The target is a tetratricopeptide repeat protein from Flavobacterium, or possibly one domain of it. Its site is mostly helical, with nonpolar and aromatic side chains lying among polar and charged ones.

Target sequence: MFISFPVIEKSQNLTKNFNISNVEIFNNIAYNYEQLGNYNEAIFLLEKIVKKDPNRVVAWLNLADAQWGNDENKEAKVSYQKYISLMKSQNKDIKKIPQRVYERNK

Starting binder, a 69-residue minibinder: VEEIELSSGMSKEEGIAALYEKISRLIDRLDEAFAAGESDAAIQEINNELTEVVKRLRRLLDADDDDDD

Backbone model:
Amino acid sequence: MFISFPVIEKSQNLTKNFNISNVEIFNNIAYNYEQLGNYNEAIFLLEKIVKKDPNRVVAWLNLADAQWGNDENKEAKVSYQKYISLMKSQNKDIKKIPQRVYERNK
Amino acid sequence: VEEIELSSGMSKEEGIAALYEKISRLIDRLDEAFAAGESDAAIQEINNELTEVVKRLRRLLDADDDDDD
């Protein structure tokens, strides 16, 4: 029988191939995992991404969203605060900050 | 090429299971592409398809009432 949900094991295999040149690809993969409700897997990838590329603004937002979905509220608040800080320091349009970032960062 | 998501007669549960199976195959293709040393462009194309399948799955999971576009 071939119907299975091996997504967790496969996501761990993909992280073996992570490197700095693939950061955008893995950020997109982690976003897809967050959308699937695979929060632990998304966080695992995103923590590696922000460690290697700590100024990648979208990765901090994605990490915060995954941490929030996984009930890691303290960690999510830290990641949202980092996202806001990078939006400002990189002169990004702060009007584009999603309202959930402010609501969850209380 | 089998297009599981094209069946209009499929139940919601069957559609969800079919999308998870397609996701599993796309993750296999990603792993194989990394192992083969394929270009970033080739890997990105596989992930673009994964993104589209994930969007369809999200619609099914969220669509208990006429889903918003």
């Amino acid at each position: 029988m071939f119907i299975s949900f091996p997504v967790i094991e496969k996501s761990q295999n993909l992280t073996k191939n992570f490197n700095i040149s693939n950061v955008e690809i893995f950020n997109n993969i982690a976003y897809n995992y967050e959308q699937l409700g695979n929060y632990n897997e998304a966080i695992f990838l995103l923590e590696k991404i922000v460690k290697k590329d700590p100024n990648r603004v979208v990765a901090w937002l994605n990490l915060a969203d995954a941490q929030w979905g996984n009930d890691e509220n303290k960690e999510a608040k830290v990641s949202y605060q980092k996202y806001i800080s990078l939006m400002k320091s990189q002169n990004k349009d702060i009007k584009k900050i999603p309202q959930r970032v402010y609501e969850r960062n209380k | 090429v089998e297009e599981i998501e094209l069946s209009s007669g499929m139940s919601k549960e069957e559609g969800i299971a079919a999308l998870y199976e397609k996701i599993s195959r796309l993750i296999d293709r990603l792993d194989e592409a990394f192992a083969a040393g394929e270009s970033d462009a080739a890997i990105q194309e596989i992930n673009n398809e994964l993104t589209e399948v994930v969007k369809r799955l999200r619609r099914l999971l969220d669509a208990d009432d006429d889903d918003d576009d």

At the start, binder helix 1 meets target residues including F5, K10, L14, F26 and I29, while helix 2 runs along target I25, N32, Q35 and L36. All structures and changes in binding described here are computed, and none has been measured. Each design is made from, and compared with, the best so far, called the reference.

The first design changes the binder from I to Y at position 27, F to K at 34 and L to A at 50. I27 rests on target V7, K10 and Y33, F34 covers target L14, N17 and F26, and L50 grazes target N32. The combination is predicted to impair binding. No reliable bound structure emerges; a charge on a nonpolar patch is one plausible cause, but the mutations cannot be separated.

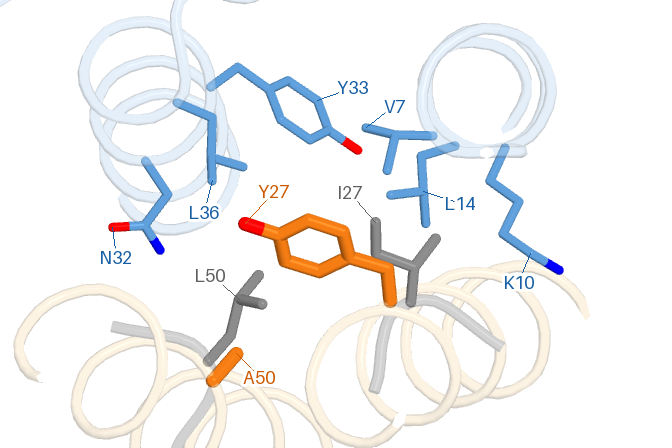
I to Y at 27 and L to A at 50, overlaid on the earlier pose near target K10, N32 and Y33, with old side chains gray, new ones orange and target residues blue. These views use one predicted model apiece and draw its polar contacts as dashes; the text counts only contacts that most of the models share.

The next design has D to L at position 40, where the helix 2 aspartate lies against target I25. Predicted binding stays about the same. The binder cannot be placed with confidence, so what the leucine touches is unknown.

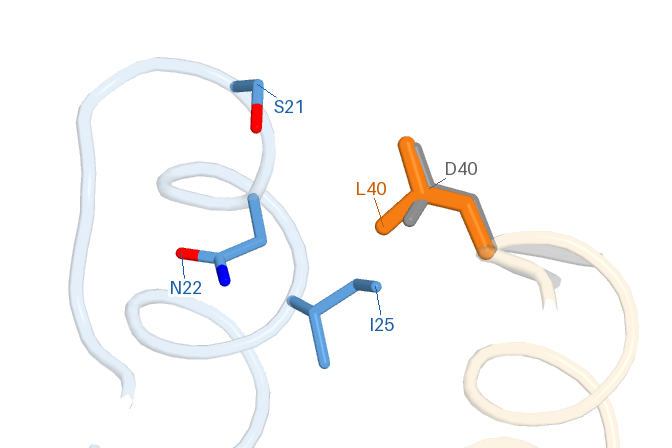
D to L at 40, beside target S21, N22 and I25.

Another mutation of that aspartate on target I25 is D to M at position 40. This is predicted to improve binding, and the design becomes the reference. M40 keeps target I25 and also reaches N22 and F26. Since leucine brings no gain in the same setting, methionine's reach and flexibility may matter more than removal of the charge.

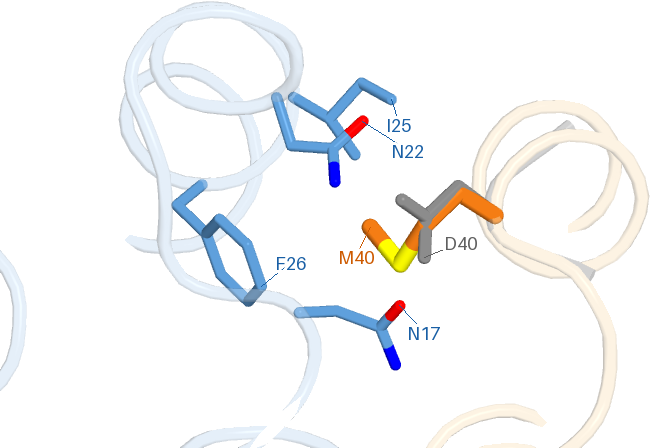
D to M at 40 near target N22, I25 and F26, with the old binder overlaid on the new pose.

L to N at position 30 is then paired with R to E at 58. L30 sits on target I29, and R58 only brushes target Q35. The pair is predicted to impair binding greatly, leaving no dependable model of the complex. A polar amide probably suits target I29 poorly, though the charge reversal could also contribute.

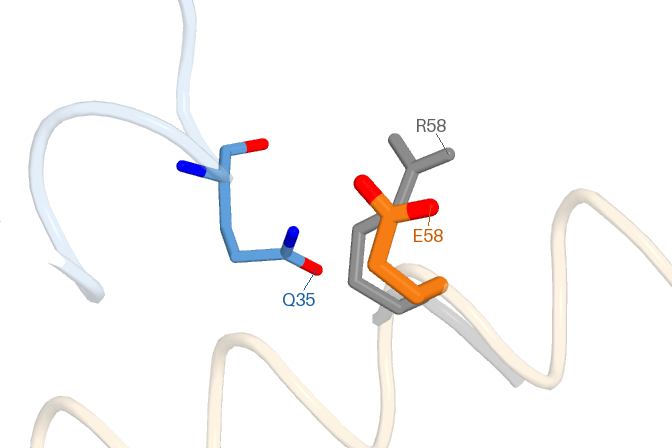
R to E at 58, overlaid on the earlier pose beside target Q35.

In helix 2, a design combines N to Y at position 47 with L to I at 57. N47 touches target I29 and hydrogen-bonds to target N32, while L57 just reaches target L36. Predicted binding is severely impaired, and the binder's placement is uncertain. Tyrosine may be too large for this spot, or the branched isoleucine may weaken the helix.

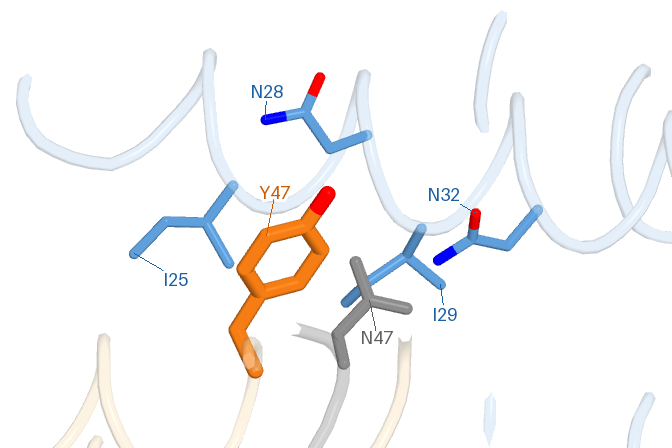
N to Y at 47, among target I25, N28, I29 and N32.

F to K at position 34 returns, now with T to E at 51. In the reference, F34 contacts target F26 and I29, and T51 hydrogen-bonds to target N32. These mutations are predicted to impair binding sharply, with no trustworthy pose. Both put charges into the interface, where shedding water is likely to be costly.

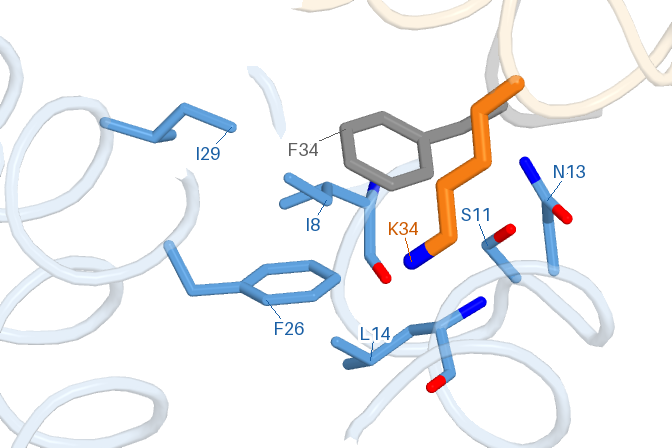
F to K at 34, overlaid on the earlier pose near target L14, F26 and I29.

The following design makes F to L at position 34 and L to Y at 50, replacing the ring on target F26 and I29 and a leucine that skims target N32. It is predicted to improve binding, and both mutations are carried forward. L34 meets target N17 and F26, and Y50 lies on target I29 and N32. The binder also shifts: I27 and D31 gain target L14, N47 hydrogen-bonds to target N28, and I23 leaves target L36. The tyrosine may fill spare room while leucine keeps position 34 nonpolar, but neither can be credited alone.

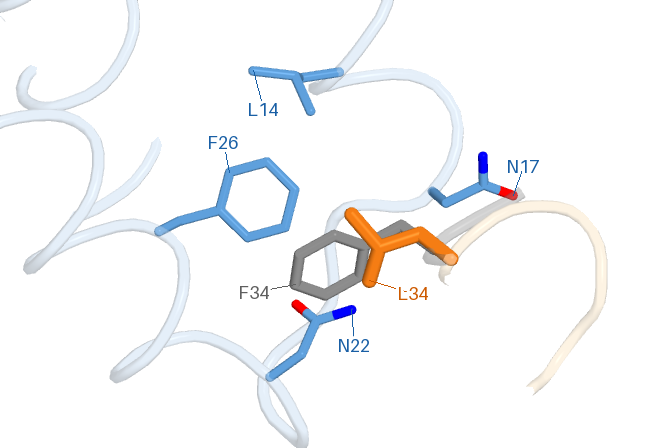
F to L at 34 near target L14, N17 and F26, with the old binder overlaid on the new pose.

Next come S to D at position 24, I to V at 43 and Q to R at 44. S24 touches target F5, and both I43 and Q44 touch target I25. Binding is predicted to improve, making this the new reference. D24 forms a salt bridge with target K10, R44 forms one with target E24, and V43 stays on target I25. Charge pairing is a likely explanation, although each mutation's share is unknown.

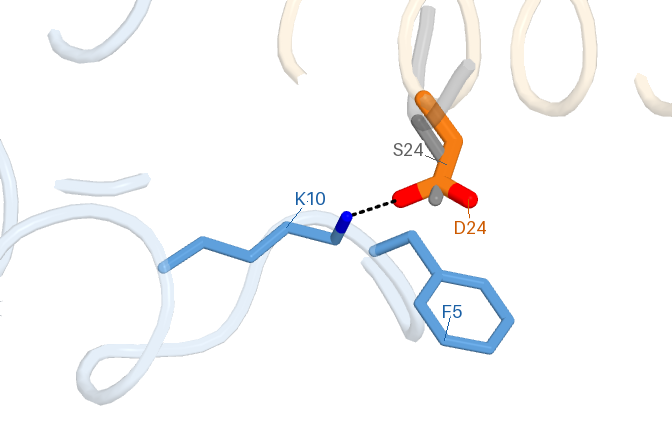
S to D at 24, with target F5 and K10.

D to A at position 62 alters a helix 2 residue with no lasting target contact. Predicted binding is essentially unchanged, and the reference stands. The alanine also makes no steady contact, which probably explains the result; nearby, R58 trades its contact with target L36 for a hydrogen bond to target Q35.

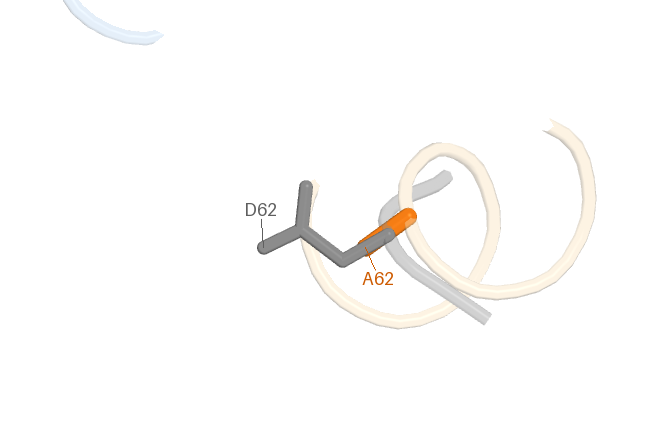
D to A at 62, with no target residue close enough to draw.

Another design joins E to R at position 13 with M to L at 40. E13 is outside the interface, and M40 now rests on target N22 and I25. The pair makes little difference to predicted binding and is not kept. R13 stays off the target and L40 takes over the methionine's contacts, while R44 gains contact with target I25 and N47 hydrogen-bonds to its backbone. Methionine's earlier advantage over leucine may therefore depend on the surrounding interface.

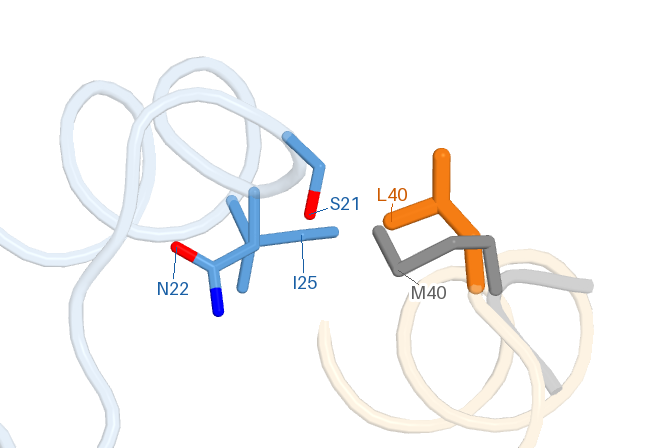
M to L at 40, beside target S21, N22 and I25.

I to L at position 27, N to S at 47 and D to Q at 69 are made together. I27 contacts target K10, L14 and Y33, N47 lies on target I25 and N28, and D69, in the tail, has no steady partner. Predicted binding holds level, so the reference is retained. L27 keeps target K10 and Y33, S47 touches target I25 and hydrogen-bonds to target N28, and Q69 remains free. L30 also gains target I25. Both interface mutations preserve the chemical class, which may be why they are tolerated.

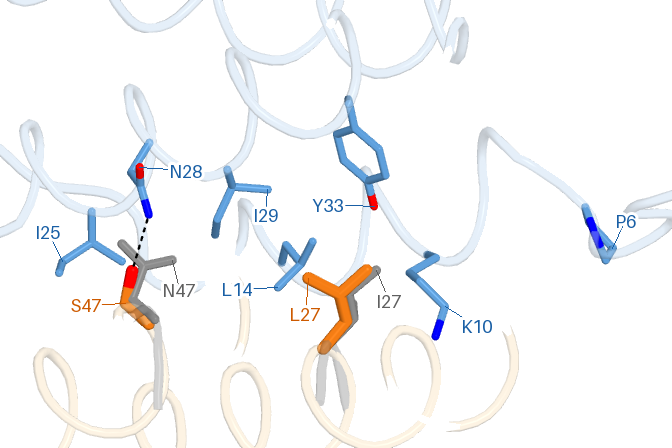
I to L at 27 and N to S at 47, with target K10, L14, I25, N28 and Y33.

R to H at position 44 and L to F at 57 change the salt-bridge partner of target E24 and a residue lying on target L36. The design is predicted to impair binding substantially. H44 touches target I25 instead of pairing with E24, and F57 remains on target L36. Elsewhere, I27, M40 and R58 lose target Y33, I25 and L36 respectively, while Y20, I23 and Y50 gain contacts. The missing salt bridge, repacking around the larger ring, or both may be responsible.

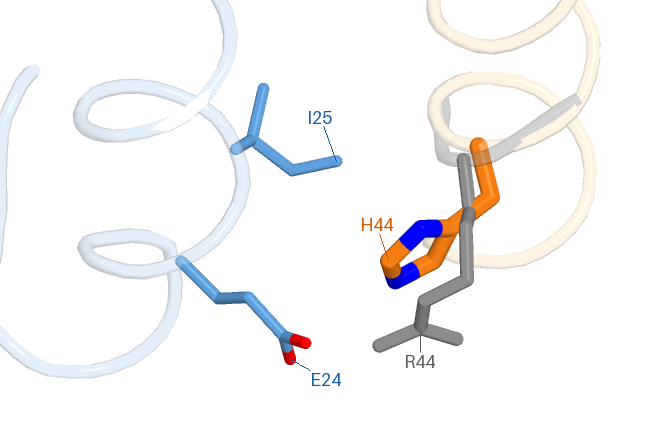
R to H at 44, next to target E24 and I25.

A further design carries D to A at position 28, N to I at 47 and Y to S at 50. D28 forms a salt bridge with target K10, N47 meets target I25 and N28, and Y50 covers target I29 and N32. Predicted binding is heavily impaired, with no convincing bound arrangement. The loss of the charge, the polar amide or the ring could each play a part.

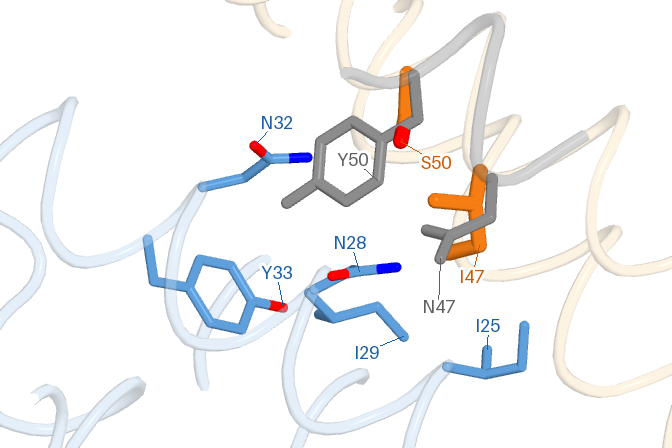
N to I at 47 and Y to S at 50, with target I25, N28, I29 and N32.

V to F at position 54 replaces a side chain set against target N32 and L36. On its own, it is predicted to impair binding greatly. No reliable pose shows why, but a phenyl ring probably does not fit the space that valine occupies.

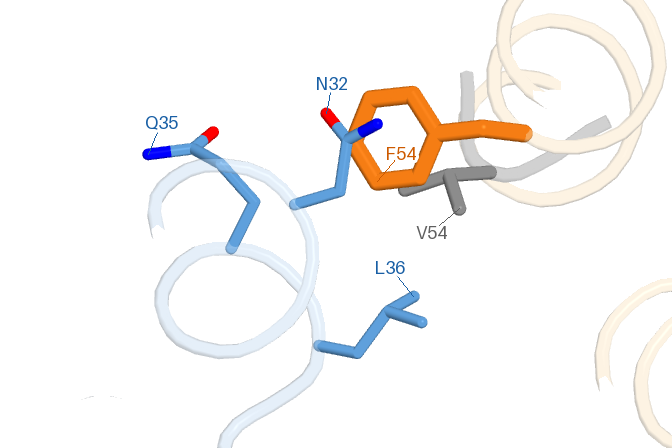
V to F at 54, near target N32, Q35 and L36.

In helix 1, Y to K at position 20 accompanies L to F at 30. Y20 leans on target I3, and L30 on target I29. The prediction is of markedly impaired binding. K20 holds no steady contact, while F30 spans target I25 and I29. Y50 gains a hydrogen bond to the backbone of target I29, but I27 loses target Y33 and D31 loses target L14. Helix 1 may sit less well without the tyrosine, or with extra bulk at 30.

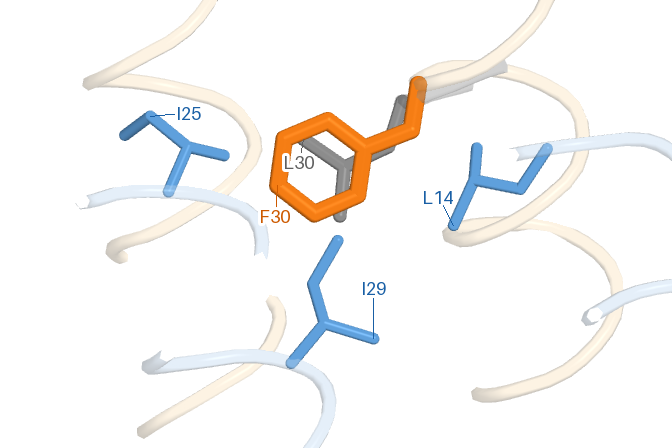
L to F at 30, with target L14, I25 and I29.

L to K at position 34 changes only the leucine on target N17 and F26. It is predicted to impair binding severely, and the complex cannot be modelled with confidence. A charge probably sits badly beside target F26, which agrees with both earlier designs containing this lysine.

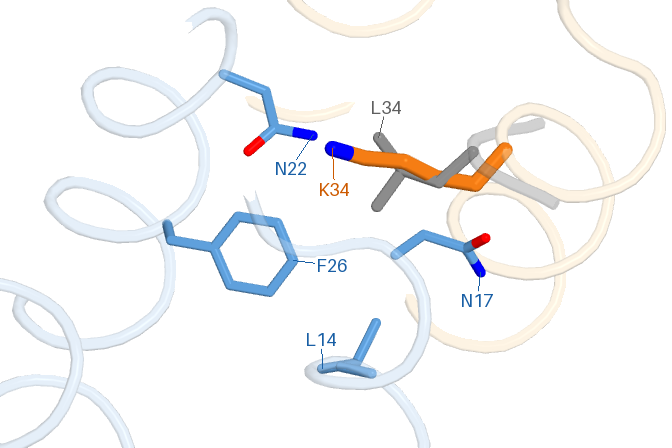
L to K at 34, overlaid on the earlier pose near target L14, N17 and F26.

The best design overall is the reference carrying D24, L34, M40, V43, R44 and Y50. It is predicted to bind far better than the starting binder, and its interface is modelled with confidence.

Final sequence: VEEIELSSGMSKEEGIAALYEKIDRLIDRLDEALAAGESMAAVREINNEYTEVVKRLRRLLDADDDDDD

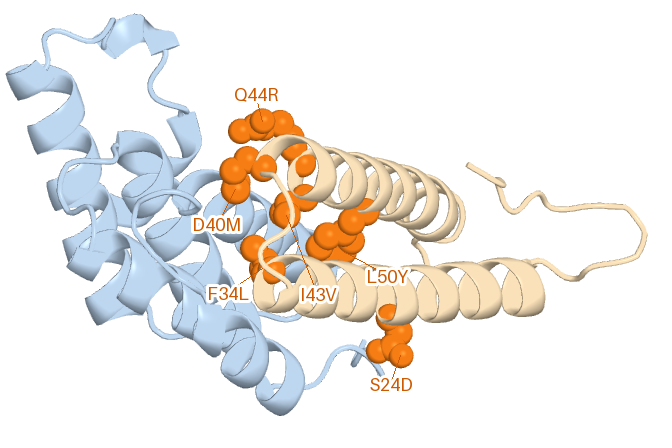
The final complex, with the target pale blue, the binder pale orange and side chains that differ from the start as orange spheres.

The predictions favor a binder that covers target L14, I25, F26, I29 and L36 with closely fitted, largely nonpolar side chains. On the binder, that means isoleucine or leucine at 27, leucine at 30 and 34, methionine at 40 (or leucine, in the final setting), valine at 43 and 54, and tyrosine at 50. Around this core, they favor acids at 24 and 28 for target K10, arginine at 44 for target E24, and small polar residues at 47 and 51 for target N28 and N32. Many of these preferences rest on combined mutations. The clearest things to avoid are lysine at 34 and a bulky ring at 54. Less certainly, the predictions also disfavor a polar or aromatic residue at 30, large nonpolar residues at 47, and replacing binder Y20, T51, L57 or R58.